Editing a minibinder against nickel superoxide dismutase

The target is a nickel superoxide dismutase from Gammaproteobacteria, or possibly one domain of it: MFKIEKVSAHCDVPCGVYDPGEAQYAALSVIRFMDLINEMSDSNNFNKDDLAKFTRLVQQKEEHSIIAKNAVAVIWGDYFKEPQIEKHPGVHDLVHSIMMDGSKCKQGLHREDGLSLLSKINEFAEMFWATKETETEKKISPYAPNLEVVVPVLKSA

The starting design is a 90-residue minibinder: HHHHEEEEALKKQVYVAARLVRHNPDFNADFLFNMLDLILDLIYEEVDPEALAAEAEQLEDELEEREEREGHHHEEHRERREERRRRYHH

Predicted complex (target, then binder):
């Protein structure tokens, strides 16, 4: 039993298993970290433990901004070929705009940039699922920050 | 004492402070002054790396200059900074 070698195949991610959900989760996490960071900035008491917690929150926000960008880039680079691009000619401009918002989220703490990032990743998810002929709907995430996500309509178990 | 582990943690904290001071101009300045004050106290008391202290003090200079341009005054922070200078800088 042999796995496909990393150098010879684009199937290091199981072939045909692409899901924009990783990018959506990362963007939601960015917004949640921004909320926690901004809430903590209102504290009158700031000790060594608070400093460590605050530092970790900012680092996690930056890491999840990178995760969101990378998750989109993988789908865009490996999945969107001529047939998908022909049907969605705006995908390159959308992905570029996602990369710009991701960079703003990495550097900054403006919640608006996180919301913009999530909205654009949701639009990308709609394009992706449309190429799979899968209907989508907008649902509210059941965890903080409780924001709208585009999800595929799944078949009943 | 684990000088290396404490110094590495403080480097991360200075990095975060730099991100906020330089790239987040509307973030709470009183919080940033308190954060930098704590970082500097820890640097001087626990590890004393000259370069890291200089980096954190440069951030304080940048934040003070920004706040003065905006008409904001941070007298308590200036007093704490002067006290630290007397204690550690001759």
């Amino acid at each position: 039993m042999f796995k496909i070698e990393k150098v010879s195949a684009h199937c290091d991610v199981p072939c045909g298993v692409y899901d924009p959900g990783e990018a959506q989760y990362a963007a939601l996490s960015v917004i949640r970290f921004m909320d926690l960071i901004n809430e903590m900035s209102d504290s009158n008491n700031f000790n060594k433990d608070d400093l460590a917690k605050f530092t970790r929150l900012v680092q996690q926000k930056e890491e999840h901004s990178i995760i969101a960008k990378n998750a989109v880039a993988v789908i865009w680079g490996d999945y969107f070929k001529e047939p998908q691009i022909e049907k969605h000619p705006g995908v390159h401009d959308l992905v570029h705009s996602i990369m710009m918002d991701g960079s703003k989220c990495k550097q900054g703490l403006h919640r608006e940039d996180g919301l913009s990032l999530l909205s654009k990743i949701n639009e990308f998810a709609e394009m992706f699922w449309a190429t799979k002929e899968t209907e989508t709907e907008k649902k509210i995430s059941p965890y903080a920050p409780n924001l709208e996500v585009v999800v595929p309509v799944l078949k009943s178990a | 004492h684990h000088h290396h582990e404490e110094e590495e943690a403080l480097k991360k904290q200075v990095y975060v402070a730099a991100r906020l001071v330089r790239h987040n101009p509307d973030f709470n300045a009183d919080f940033l002054f308190n954060m930098l004050d704590l970082i500097l106290d820890l640097i001087y008391e626990e590890v004393d790396p000259e370069a890291l202290a200089a980096e954190a003090e440069q951030l304080e200079d940048e934040l003070e200059e920004r706040e003065e341009r905006e008409g904001h005054h941070h007298e308590e922070h200036r007093e704490r900074r002067e006290e630290r200078r007397r204690r550690y800088h001759h």

The site centres on a hydrophobic patch formed by the target's Phe46, Leu51, Phe54 and Val58. Around it lie the target's Lys48, Thr55 and Glu62, a loop following Ser41, and another following Gln107. The binder covers the patch with its first two helices, while the loop between them offers hydrogen bonds to the target's backbone.

Every structure and binding verdict here comes from computation rather than experiment. Each trial edits the current lead, the best binder design so far.

1. What happens with Gln13 to Trp in helix 1 and Glu46 to Asn in helix 2? Result: the design is a far poorer predicted binder, and the start remains the current lead. Gln13 originally rests against the target's Leu51 and Thr55, and Glu46 forms a salt bridge with its Lys48. The edited binder cannot be placed reliably, so crowding by tryptophan and loss of the charge pair are only possible explanations.

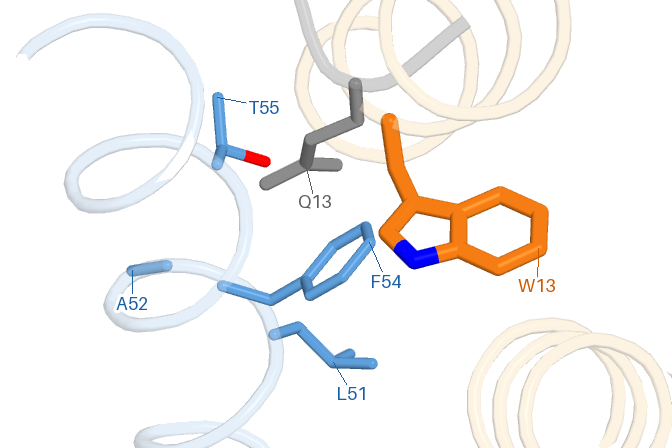
Gln13 to Trp, with the old side chain in gray, the new one in orange, and the target's Leu51, Ala52, Phe54 and Thr55 in blue. Dashes in these pictures mark polar contacts in a single prediction; the description keeps to bonds found in a majority of the models.

2. Does Glu70 to Arg, in helix 3, make a difference? Result: predicted binding is about the same, and the edit is not kept. Neither side chain holds a lasting contact with the target, which probably explains why reversing the charge matters so little.

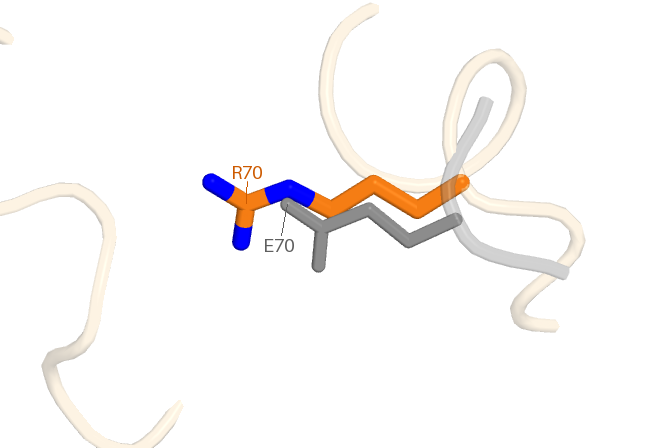
Glu70 to Arg, with no target residue near enough to draw.

3. How does helix 1 take Lys12 to Ala together with Ala18 to Gly? Result: this is a comparable predicted binder, so the current lead stands. Lys12 lies against the target's Gln59, whereas alanine only grazes that residue and Thr55. Position 18 has no regular partner before or after. The lysine's contact appears dispensable.

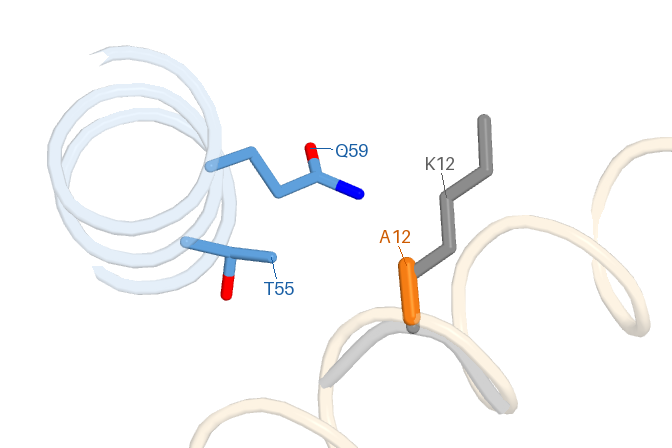
Lys12 to Ala beside the target's Thr55 and Gln59.

4. What about Asn28 to His, in the loop after helix 1? Result: predicted binding hardly changes, and asparagine stays. Its hydrogen bond to the backbone of the target's Ser41 gives way to a faint touch on Ser41 and Asp42. In this design, losing that bond seems to cost little.

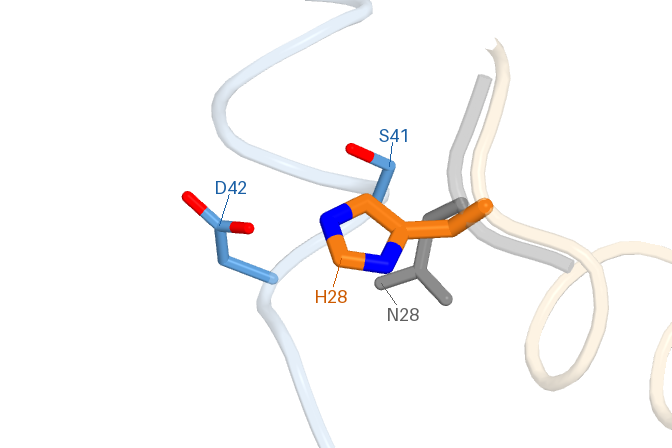
Asn28 to His near the target's Ser41 and Asp42.

5. What follows from Arg19 to Phe in helix 1 plus Asn24 to Asp in the adjoining loop? Result: the pair yields a much poorer predicted binder and is dropped. Phenylalanine still meets the target's Gln107 but cannot replace arginine's salt bridge to Glu62, and the binder's Tyr15 also loses its hydrogen bond to that glutamate. Asn24 bonds to the target backbone at Gln107 and Leu109, while aspartate, whose charged side chain has no hydrogen to donate, merely brushes Leu109 and His110. Either edit could be responsible.

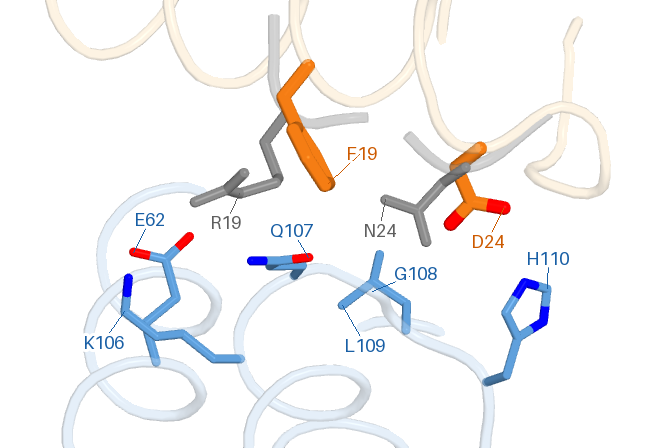
Arg19 to Phe and Asn24 to Asp, with the target's Glu62 and Lys106 through His110.

6. How does Phe31 to Leu, in helix 2, fare? Result: it gives a better predicted binder, which becomes the current lead. Both side chains contact the target's Ser41 and Phe46, but leucine trades Phe54 for Ser43. The binder's Asn28 gains a hydrogen bond to the target backbone at Ser43, and its Asn34 gains one at Asn45 while settling against the target's Asn44. The smaller side chain may let this target loop fit more closely, outweighing the contacts lost by the binder's Val16 and Phe27 with the target's Phe54 and Ser41, respectively.

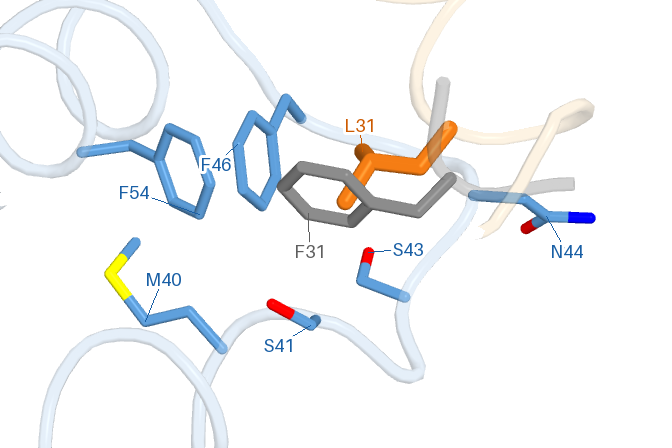
Phe31 to Leu among target residues including Ser41, Ser43, Phe46 and Phe54.

7. What do Gln13 to Asn and, in a loop, Asp48 to Gly do together? Result: the design is a better predicted binder, and both edits carry forward. The shorter amide stays against the target's Leu51 and now hydrogen-bonds to its Thr55. The binder's Val16 regains the target's Phe54 and Asn24 nestles against its Leu109, though the binder's Ile39 leaves Leu51. Position 48 has no lasting target contact either way. The new bond is a plausible cause, but the glycine may contribute too.

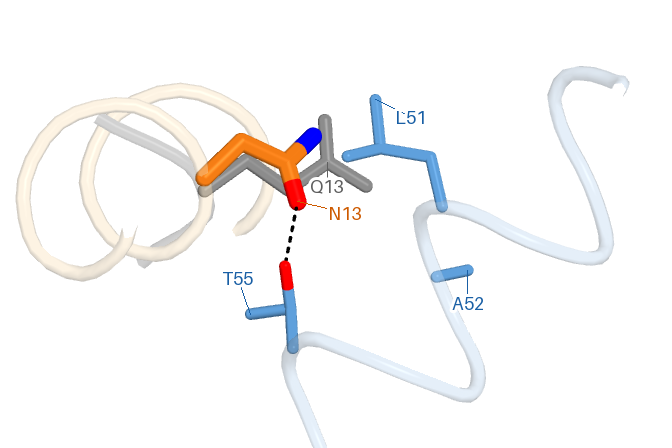
Gln13 to Asn facing the target's Leu51, Ala52 and Thr55.

8. What is the effect of Val16 to Phe in helix 1 with Asp30 to Asn in helix 2? Result: a far poorer predicted binder emerges, and neither edit is kept. Valine sits on the target's Phe54, Thr55 and Val58. Phenylalanine loses Phe54 and extends to Gln59 and Glu62, while the binder's Tyr15 loses its hold on that glutamate. Asn30 leans more firmly on the target's Asn44, which also gains a hydrogen bond from the binder's Asn28. The bulky ring may displace Tyr15, although the edits are not tested separately.

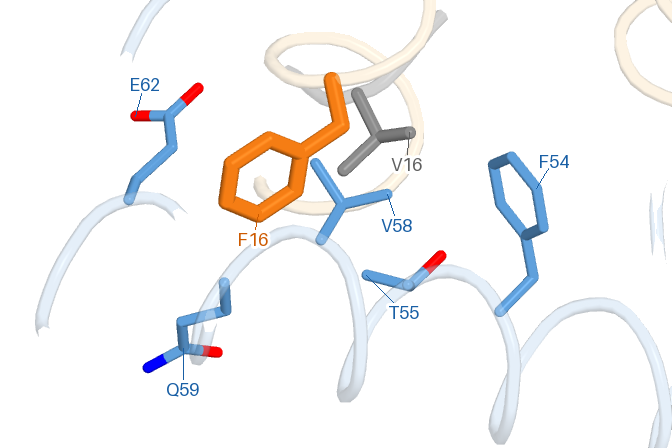
Val16 to Phe with the target's Phe54, Thr55, Val58, Gln59 and Glu62.

9. What if Lys12 to Ala is paired with Glu68 to Arg in helix 3? Result: this is a better predicted binder and takes over as the current lead. Position 12 only skims the target's Thr55 and Gln59 before and after, and position 68 has no steady partner. The binder's Ile39 returns to the target's Leu51, while its Leu31 and Asn34 lose some packing on the target loop around Asn44. These contacts do not clearly explain the gain.

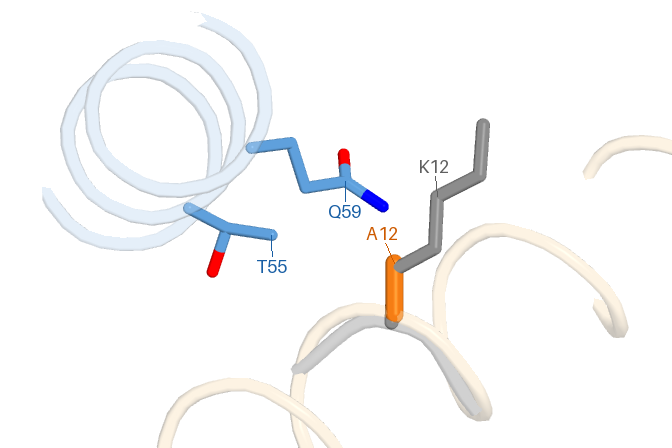
Lys12 to Ala alongside the target's Thr55 and Gln59.

10. How does the binder's loop respond to Phe27 to Met? Result: the variant is an essentially equivalent predicted binder, and phenylalanine stays. The ring touches the target's Ser41, Phe54 and Leu109, while methionine keeps only Phe54, from which the binder's Val16 withdraws. New packing by the binder's Asp30, Leu31 and Asn34 around the target's Ser43 and Asn44 may compensate.

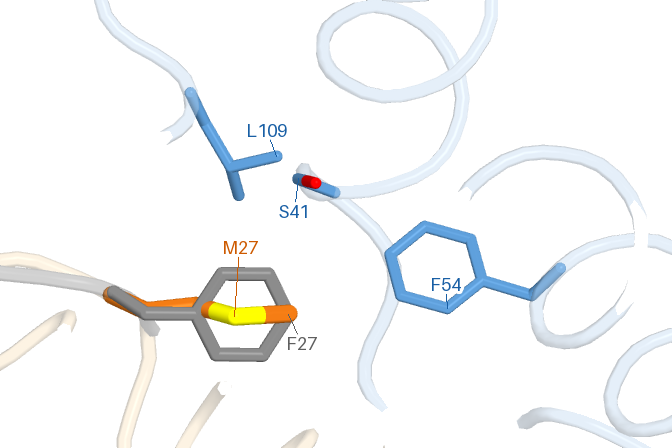
Phe27 to Met next to the target's Ser41, Phe54 and Leu109.

11. What does Asn13 to Trp do on its own? Result: it makes a poorer predicted binder and is set aside. Tryptophan spreads across the target's Lys48, Leu51, Ala52 and Thr55 but lacks the hydrogen bond to Thr55. Broader coverage apparently does not replace a compact polar fit.

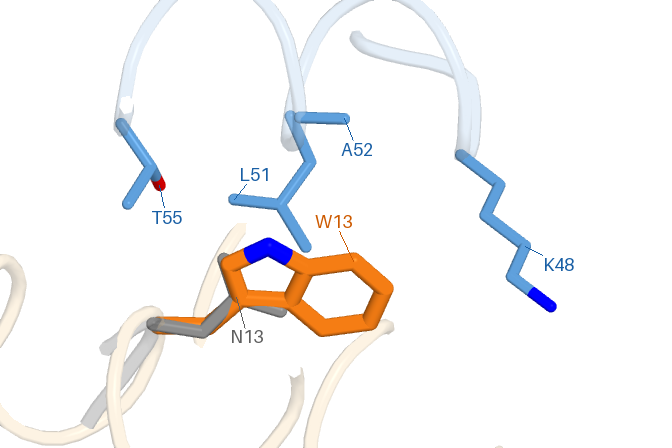
Asn13 to Trp with the target's Lys48, Leu51, Ala52 and Thr55.

12. And Asn13 to Ser? Result: the design is a poorer predicted binder, so Asn13 remains. Serine preserves both the contact with the target's Leu51 and the bond to its Thr55, so that bond alone is not enough. The binder's Leu20 and Ile39 lose the target's Phe54 and Leu51, respectively, although contacts grow along the target loop from Ser43 to Asn45. The shorter side chain may shift how the helices sit on the hydrophobic patch.

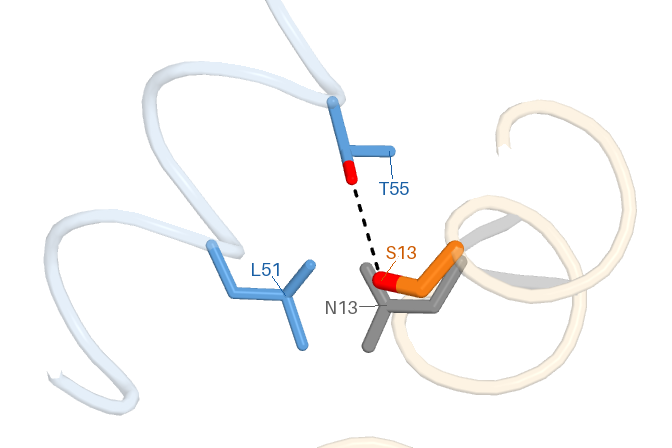
Asn13 to Ser beside the target's Leu51 and Thr55.

13. Where do His23 to Gln in helix 1 and Glu46 to Pro in helix 2 lead? Result: to a poorer predicted binder, leaving the current lead unchanged. Histidine rests on the target's Gln107, which glutamine scarcely reaches. The binder's Val16 also loses the target's Phe54, despite gains at the target's Asn44 and Asn45. Binder position 46 has no stable target contact in either design, but proline could disturb its helix, so the blame cannot be assigned.

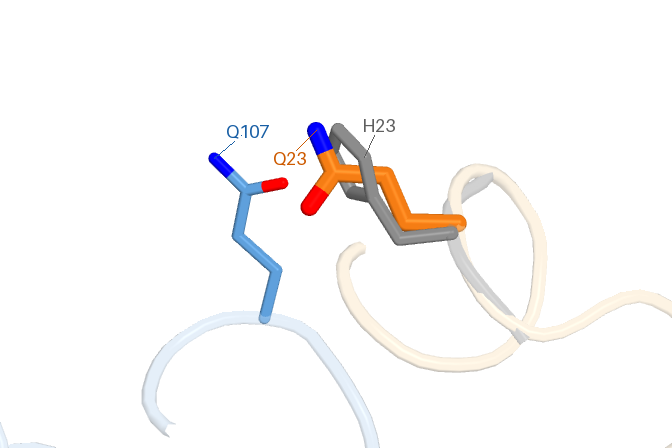
His23 to Gln near the target's Gln107.

14. What comes of Asn28 to Tyr? Result: it produces a far poorer predicted binder and is discarded. In the current lead, Asn28 hydrogen-bonds to the target backbone at Ser41 and Ser43. No trustworthy arrangement is found with tyrosine, so its contacts are unknown, but a large ring seems unlikely to reproduce those bonds.

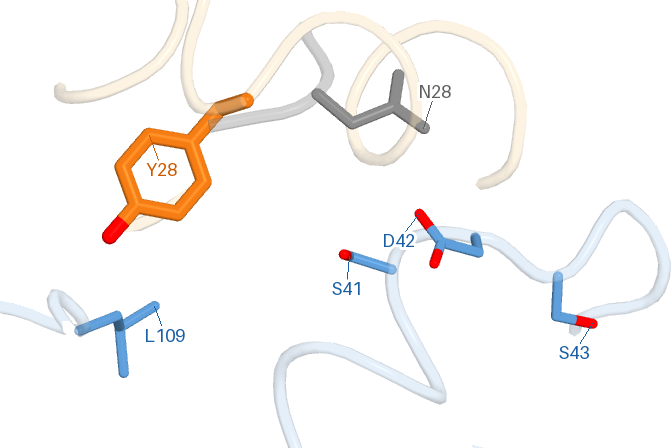
Asn28 to Tyr with the target's Ser41, Asp42, Ser43 and Leu109.

15. How about Asn28 to Thr? Result: this too is a much poorer predicted binder, and asparagine is retained. Threonine loses the backbone bonds and only grazes the target's Ser41, though the binder's Leu20 picks up the target's Leu109. Bulk alone therefore seems an insufficient explanation at this position. Histidine's neutral outcome in trial 4 precedes the bond to the target's Ser43, suggesting that Asn28 matters more once that loop is engaged.

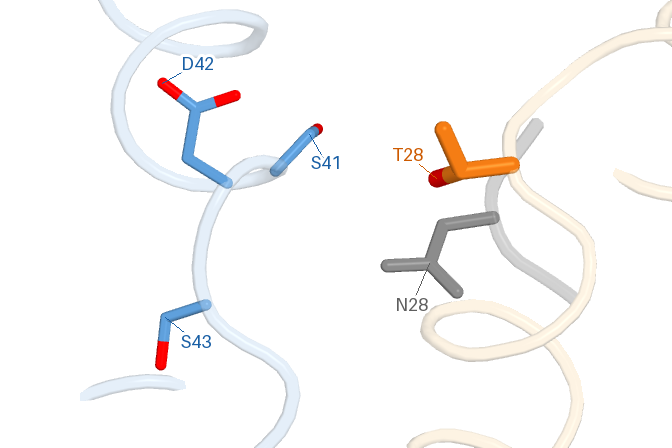
Asn28 to Thr beside the target's Ser41, Asp42 and Ser43.

The best design overall comes from trial 9 and is a far better predicted binder than the start, with a confidently modelled interface. It carries Lys12 to Ala, Gln13 to Asn, Phe31 to Leu, Asp48 to Gly and Glu68 to Arg: HHHHEEEEALKANVYVAARLVRHNPDFNADLLFNMLDLILDLIYEEVGPEALAAEAEQLEDELEERERREGHHHEEHRERREERRRRYHH

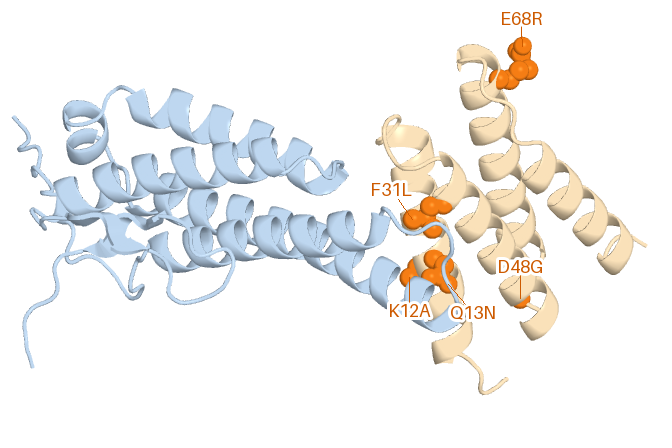
The final complex, with the target in pale blue, the binder in pale orange, and side chains that differ from the start as orange spheres.

Against this target, the predictions favor a closely fitted hydrophobic centre. The binder's Val16, Leu20, Phe27, Leu31, Met35, Leu38 and Ile39 cover the patch around the target's Phe46, Leu51 and Phe54. Leucine is preferred to phenylalanine at position 31, and methionine is tolerated at 27.

Around that centre, they favor polar side chains with the right reach. Binder Asn13 pairs with the target's Thr55, binder Asn24 and Asn28 with its backbone, binder Asp26 with its His110, and binder Tyr15 and Arg19 with its Glu62. The predictions argue against tryptophan or serine at 13 and tyrosine or threonine at 28. On the less certain evidence of paired edits, they also discourage a large ring at 16, replacing Arg19, His23 or Asn24, and proline at binder position 46.